Designing a minibinder against a Paramecium protein-disulfide reductase

The starting design is a 64-residue helical minibinder, and the prediction finds no reliable way to seat it on its target, a protein-disulfide reductase from Paramecium. Every structure and every effect on binding described here comes from computation, not from an experiment.

Target sequence, possibly a single domain: MKNFSQFLSETLQEGNEIKTKPDFSKYQFWGLYFSASWCPPCRQFTGMLTNFYDEIRKSKTFEIVLVTHDENERDFIKYYQKMPWLAIPWTEKMAISQLTRICRPQTIPHLCIFDQEGNYVTCGARDDIAMYGMKAWNHWEDIAEERKKYRQK

Starting design: QLSVAERVDYFYNYFKYQKEQAEEEGPEDRIYYISYTLYILFKIVKRLNSSERKEFFKLLFEKL

A model of the two together, with the target as the first chain:
């Protein structure tokens, strides 16, 4: 019940290809990114998130899955082309809807972080990256450790 | 954790990035960048005690 990777579709998009979803337990952290091309703050944050993603992956195991809030497939395809990470395929509308309902983003852009076991870490990652830059990673490690201690009680 | 000086450096670089992005947008979209930048500033300051807040703004204004 705690493994959020089970709510992903069985296949994910990587660039122009549809592939079986990877084993998310191989990533120290991974994220669900709720975004849409019609949203100016989303377009700006995508650039910032791309810089973070490219830099952190030089030394850490990190992956992001886009959960599109675009209103049509053409807009989704055009927007996703700018992103280096994975996406829920456009046709997987049930997965998109379920993830949106579970994570309940009040606004977009919205980024949630999960650990190797698929346990929730935070949905404040947009703010974390803005406030801490690359040190957002260390902040997530602190949160994850505290949550682990709570679960072991 | 981040020192006050490090928090100033991260925020100043973020502010510059937001300013550059806002200048590329039309007037009606710039408010999103301004509003969010102010929001992030308040979140940073909220984590600081009174002494740290004085130092933060002193260092920040030296860069502006």
């Amino acid at each position: 019940m705690k493994n959020f990777s089970q709510f992903l579709s069985e296949t994910l998009q990587e660039g122009n290809e549809i592939k079986t979803k990877p084993d998310f337990s191989k990533y120290q952290f991974w994220g669900l990114y709720f975004s849409a091309s019609w949203c100016p703050p989303c377009r700006q944050f995508t650039g910032m998130l791309t810089n973070f993603y490219d830099e952190i992956r030089k030394s850490k195991t990190f992956e992001i899955v886009l959960v599109t809030h675009d209103e049509n497939e053409r807009d989704f395809i055009k927007y996703y082309q700018k992103m280096p990470w994975l996406a829920i395929p456009w046709t997987e509308k049930m997965a998109i809807s379920q993830l949106t309902r579970i994570c309940r983003p009040q606004t977009i852009p919205h980024l949630c972080i999960f650990d190797q076991e698929g346990n929730y870490v935070t949905c404040g990652a947009r703010d974390d990256i803005a406030m801490y830059g690359m040190k957002a990673w260390n902040h997530w490690e602190d949160i994850a450790e505290e949550r682990k201690k709570y679960r072991q009680k | 954790q981040l020192s006050v000086a490090e928090r100033v450096d991260y925020f100043y670089n973020y502010f510059k990035y937001q300013k550059e992005q806002a200048e590329e947008e039309g007037p009606e979209d710039r408010i999103y960048y301004i509003s969010y930048t102010l929001y992030i500033l308040f979140k940073i300051v909220k984590r600081l005690n009174s002494s740290e807040r004085k130092e933060f703004f002193k260092l920040l204004f030296e860069k502006l």

Each trial is compared with the best design so far. Residues belong to the binder unless identified as the target's.

Trial 1. Problem: What do Tyr32Trp, Tyr36Arg and Arg47Phe, all in the second helix, do to the starting design? Solution: Computed binding goes down, and the edits are dropped. Neither version settles into a dependable pose, so contacts cannot explain the loss.

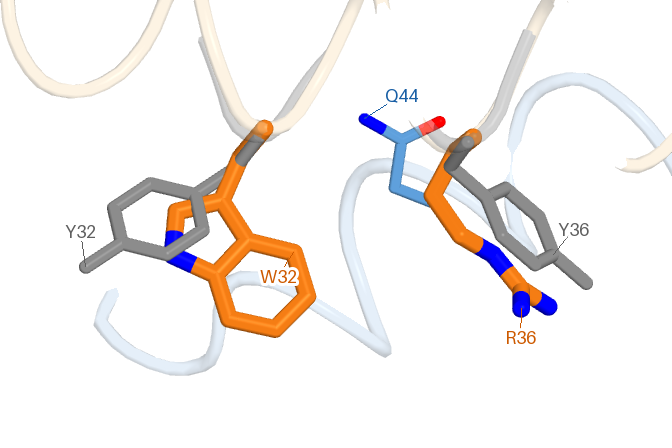
Tyr36Arg and Tyr32Trp near target Gln44, with the old binder laid onto the new pose, old side chains in gray, new ones in orange and target residues in blue. The close-ups each come from a single predicted structure, whose polar contacts are dashed; only those that persist from model to model count as bonds in the text.

Trial 2. Problem: How does Tyr14Thr in the first helix fare together with Arg47Asp? Solution: Predicted binding is weaker, so the starting design stays. The binder's placement remains too uncertain to suggest a reason.

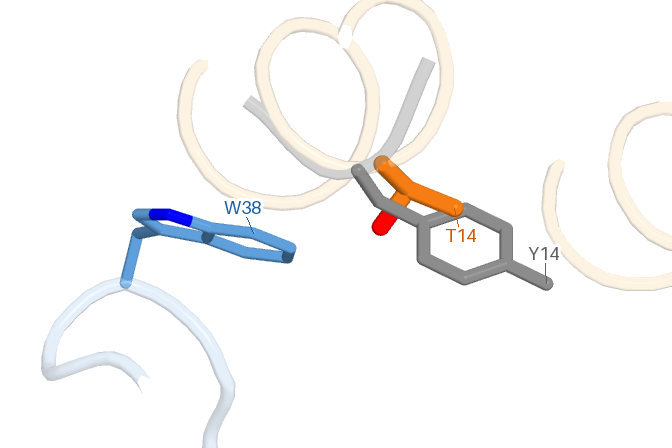
Tyr14Thr and target Trp38, with the old binder laid onto the new pose.

Trial 3. Problem: What happens with Tyr10Asn alone, in the first helix? Solution: Computed binding goes up, and the edit is kept. The binder now has a defined pose, with Asn10 brushing target Met131 and Tyr132. The tyrosine ring may have been too bulky to let the helix approach.

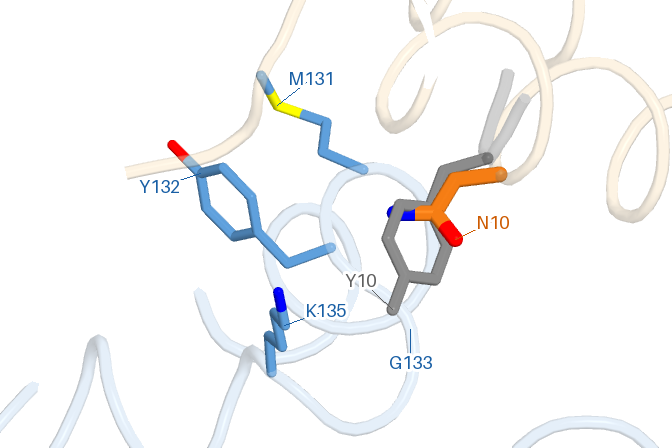
Tyr10Asn beside target Met131, Tyr132, Gly133 and Lys135.

Trial 4. Problem: What follows from Asp29Asn, Lys43Arg and Arg47Glu in the second helix? Solution: Predicted binding is much stronger, and all three are carried forward. Residue 29 still rests on target Pro40, and residue 43 keeps its salt bridge to target Asp127 and its packing on Met131. Glu47 accepts a hydrogen bond from target Tyr132, which arginine only grazed, while Asn10 gains hydrogen bonds to the target backbone at Ala130 and Met131. These new bonds may explain the gain, though no single edit can be credited.

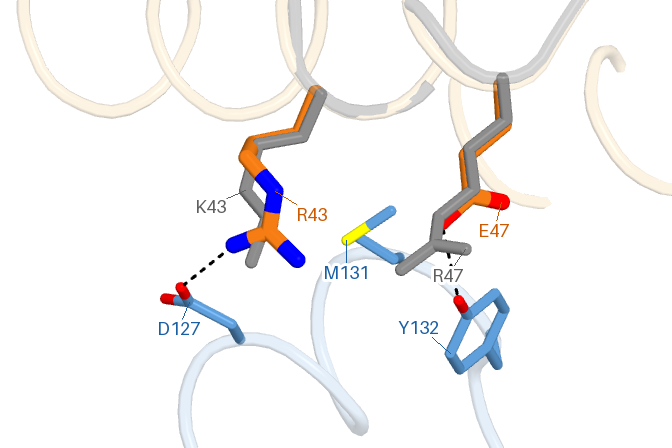
Lys43Arg and Arg47Glu with target Asp127, Met131 and Tyr132.

Trial 5. Problem: How does the design respond to Glu6Ala, Glu25Asp and Ile40Leu? Solution: Computed binding falls sharply, and the edits are discarded. Ala6 gives up a faint contact with target Lys135, while Asp25 preserves the salt bridge to target Arg43. Ile40 lay against target Asp127, Ala130 and Met131, but leucine reaches only Ala130. Asn10 and Tyr17 each lose a hydrogen bond to the target backbone, so leucine's different branching may unsettle the wider fit.

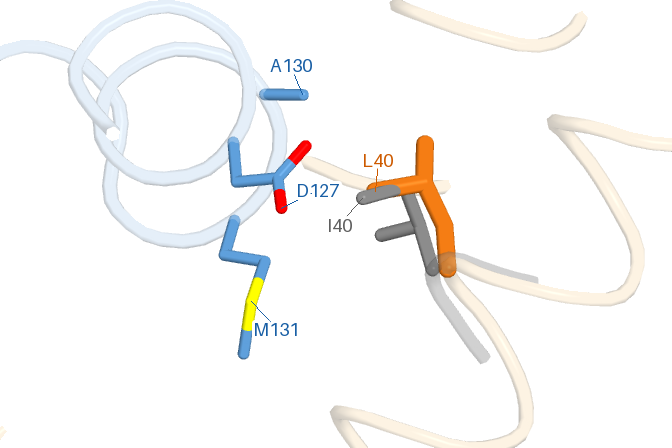
Ile40Leu against target Asp127, Ala130 and Met131.

Trial 6. Problem: What is the effect of Tyr14Arg, Glu25Asp and Tyr33His? Solution: Predicted binding weakens, and none is kept. Arg14 still lies on target Met48 and Ala130, a nonpolar patch that probably suits a charge poorly, and Asp25 holds its salt bridge. Tyr33 hydrogen-bonded to the backbone of target Pro40 and covered Gln44, whereas histidine only skims Gln44. Tyr17 and Gln18 also lose hydrogen bonds to that glutamine.

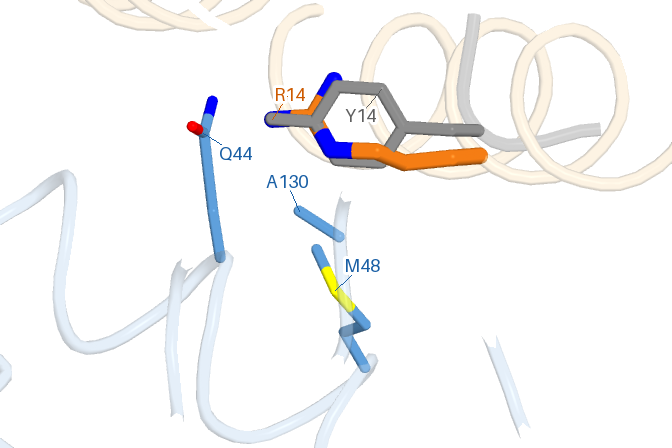
Tyr14Arg with target Gln44, Met48 and Ala130.

Trial 7. Problem: Does Ile44Val, which removes one carbon in the second helix, make a difference? Solution: Computed binding is essentially unchanged, and Ile44 stays. Both side chains sit against target Met131, so the extra carbon appears dispensable.

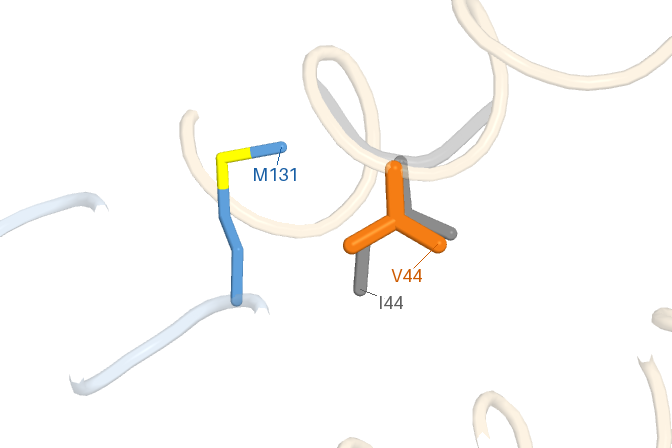
Ile44Val next to target Met131.

Trial 8. Problem: What about Gln1Gly at the N-terminus with Tyr17Lys in the first helix? Solution: Predicted binding holds about level, and the edits are not adopted. Gly1 makes a faint new contact with target Lys135. Lys17 still leans on target Met48 but lacks the tyrosine's packing on Gln44 and its hydrogen bonds to the backbone of both. Tyr36 gains contact with target Ala130, while Gln18 and Tyr33 lose contacts. Why these losses cost so little is unclear.

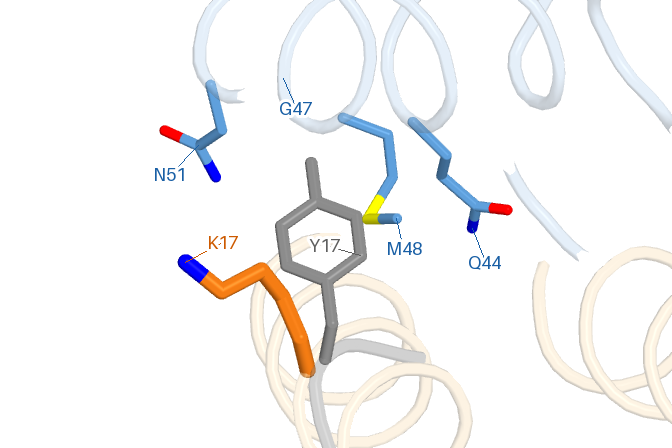
Tyr17Lys among target Gln44, Gly47, Met48 and Asn51.

Trial 9. Problem: Can lysine stand in for arginine, in Arg7Lys and Arg43Lys? Solution: Computed binding goes down, so both arginines remain. Lys7 loses a glancing contact with target Tyr132, and Lys43 meets target Asp127 and Met131 just as arginine does. So small a change in contacts does not readily account for the result.

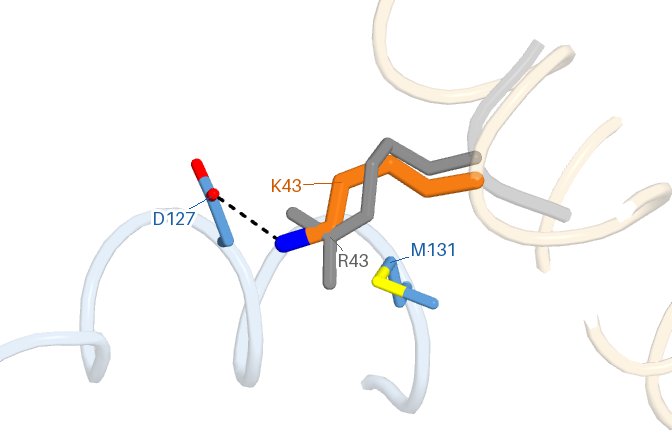
Arg43Lys with target Asp127 and Met131.

Trial 10. Problem: How do Leu2Met, in the N-terminal loop, and Tyr33Phe work out? Solution: Predicted binding is stronger, and both join the best design so far. Met2 lies on target Tyr132 and Lys135, as leucine did. Phe33 trades the hydrogen bond to target Pro40 for packing against it, keeping its contact with Gln44, and Glu25 now reaches Pro40 too. Closer nonpolar contact with the proline may outweigh the lost bonds, which include one from Tyr17 to the target's Met48 backbone.

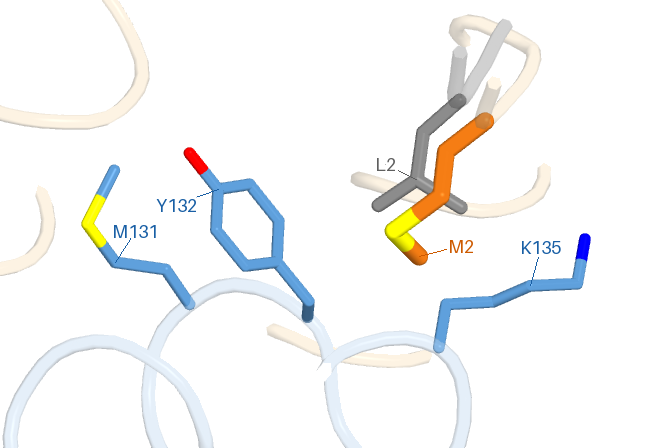
Leu2Met beside target Met131, Tyr132 and Lys135.

Trial 11. Problem: What comes of Tyr14Glu with Arg43Phe? Solution: Computed binding drops steeply, and the pair is rejected. The binder no longer has a trustworthy pose. Glutamate replaces a ring that covered target Met48 and Ala130, and phenylalanine cannot form a salt bridge with target Asp127. Either mismatch could be responsible.

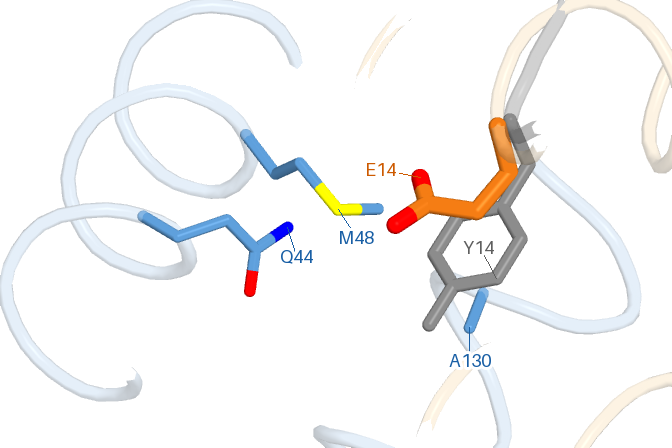
Tyr14Glu with target Gln44, Met48 and Ala130, the variant laid onto the earlier design's pose.

Trial 12. Problem: What if the aromatic ring moves one helical turn, through Tyr36Val and Ile40Tyr? Solution: Predicted binding is far weaker, and the edits are set aside. Tyr36 packed against target Arg126 and hydrogen-bonded to Asp127, and valine makes no lasting contact. Tyr40 keeps isoleucine's partners and adds a hydrogen bond to target Asp127, yet Glu25 and Phe33 lose target Pro40, and Gln18 loses its bond to target Gln44. The larger ring may wedge the surfaces apart.

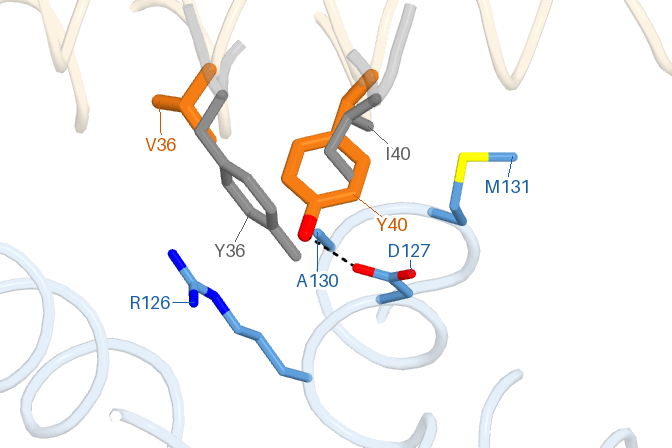
Ile40Tyr and Tyr36Val with target Arg126, Asp127, Ala130 and Met131.

Trial 13. Problem: Where do Phe33Gln and Tyr36Trp take the design? Solution: Down goes computed binding, and neither edit survives. Gln33 keeps target Gln44, but it and Glu25 no longer touch target Pro40. Trp36 still packs on target Arg126, without tyrosine's hydrogen bond to Asp127. Tyr17 regains its bond to the target's Met48 backbone, apparently too little to compensate.

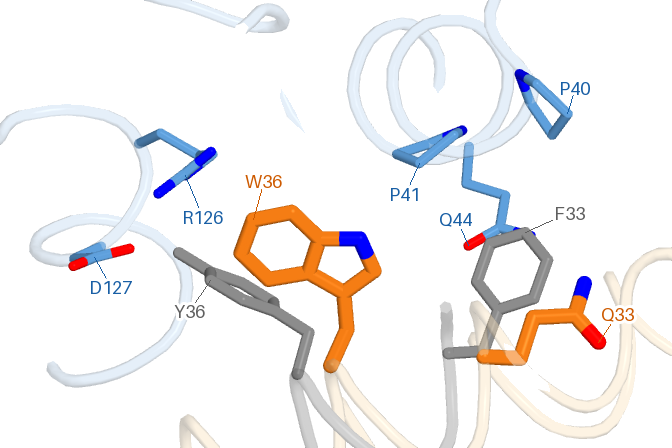
Tyr36Trp and Phe33Gln with target Pro40, Pro41, Gln44, Arg126 and Asp127.

Trial 14. Problem: What do Tyr14Phe and Gln21Ser do in the first helix? Solution: Predicted binding strengthens, and both are retained. Phe14 covers target Met48 and Ala130 as tyrosine did, without a hydroxyl that may be awkward on this nonpolar patch. Ser21 adds a hydrogen bond to target Gln44, where glutamine only packed. Gln18 stops packing on Gln44, while Phe33 extends to target Pro41. Either edit, or both, could supply the gain.

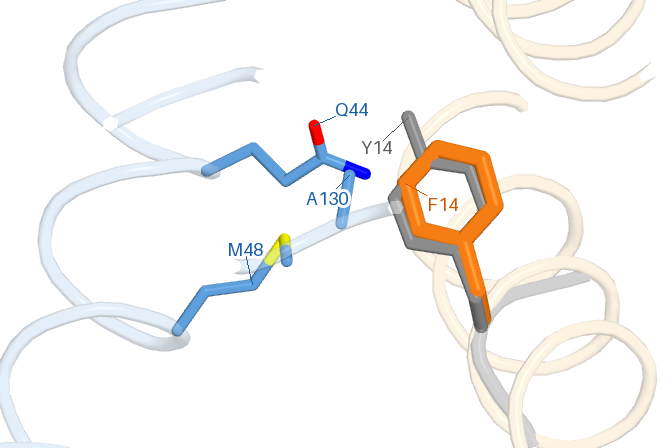
Tyr14Phe with target Gln44, Met48 and Ala130.

Trial 15. Problem: How does Arg43Lys fare when paired with Asn29Phe? Solution: Computed binding hardly moves, so the best design so far stands. Phe29 rests on target Pro40 as asparagine did, and Lys43 keeps the salt bridge and packing. Tyr32 gains a hydrogen bond to target Arg126, while Asn10 loses one to the target's Gly133 backbone. Either positive side chain seems workable at 43, although Phe29 could mask a small cost.

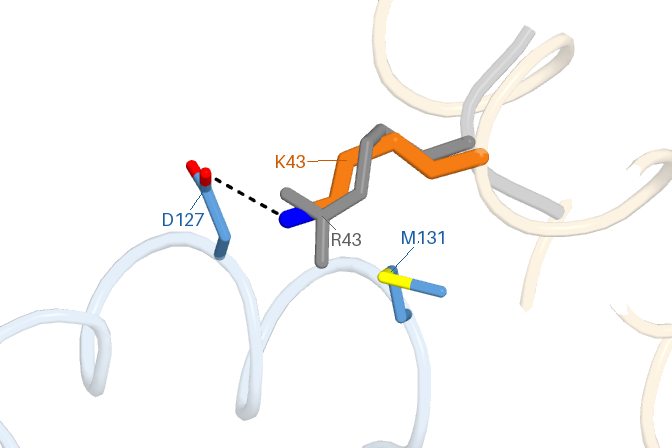
Arg43Lys facing target Asp127 and Met131.

Trial 16. Problem: What results from Tyr17Thr and Phe33Asn? Solution: Predicted binding is weaker, and both rings stay. Thr17 scarcely reaches target Gln44 and Met48, losing the backbone hydrogen bond to Gln44. Asn33 leaves target Pro40 and Pro41 and only grazes Gln44, and Glu25 also slips off Pro40. The short side chains probably leave this surface poorly covered.

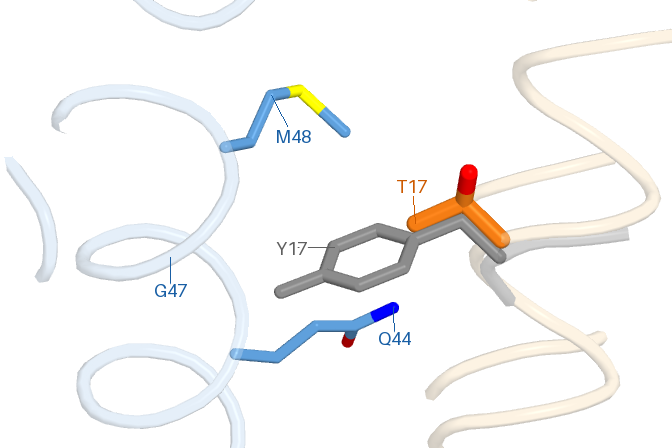
Tyr17Thr near target Gln44, Gly47 and Met48.

The best design overall comes from trial 14 and carries Leu2Met, Tyr10Asn, Tyr14Phe, Gln21Ser, Asp29Asn, Tyr33Phe, Lys43Arg and Arg47Glu. Its predicted binding is far stronger than at the start, and its modelled interface is well defined.

Final design: QMSVAERVDNFYNFFKYQKESAEEEGPENRIYFISYTLYILFRIVKELNSSERKEFFKLLFEKL

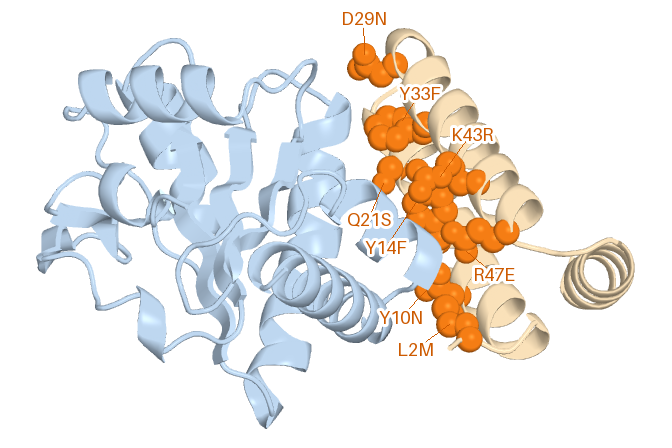
The final complex, with the target in pale blue, the binder in pale orange and side chains that differ from the start as orange spheres.

The predictions favor a binder whose two helices span two stretches of the target, though most preferences are inferred from grouped edits. Along target Pro40 to Met48, they favor phenylalanine at binder position 33 over the two prolines, and at 14 across target Met48 and Ala130. Tyr17, Gln18 and Ser21 hydrogen-bond to target Gln44, and Glu25 pairs with target Arg43.

Along target Arg126 to Lys135, the clearest preference is asparagine over tyrosine at binder position 10, where it bonds to the target backbone. Target Asp127 is best served by a positive charge at 43 and hydrogen bonds from Tyr36 and Tyr39. Ile40, with isoleucine or valine at 44, covers target Met131. Glu47 and Met2 meet target Tyr132, and Glu6 pairs with target Lys135.

The predictions argue against bulk at binder position 10, charge at 14, polar replacements for the ring at 33, loss of the tyrosine at 36, leucine or tyrosine at 40, and loss of the positive charge at 43.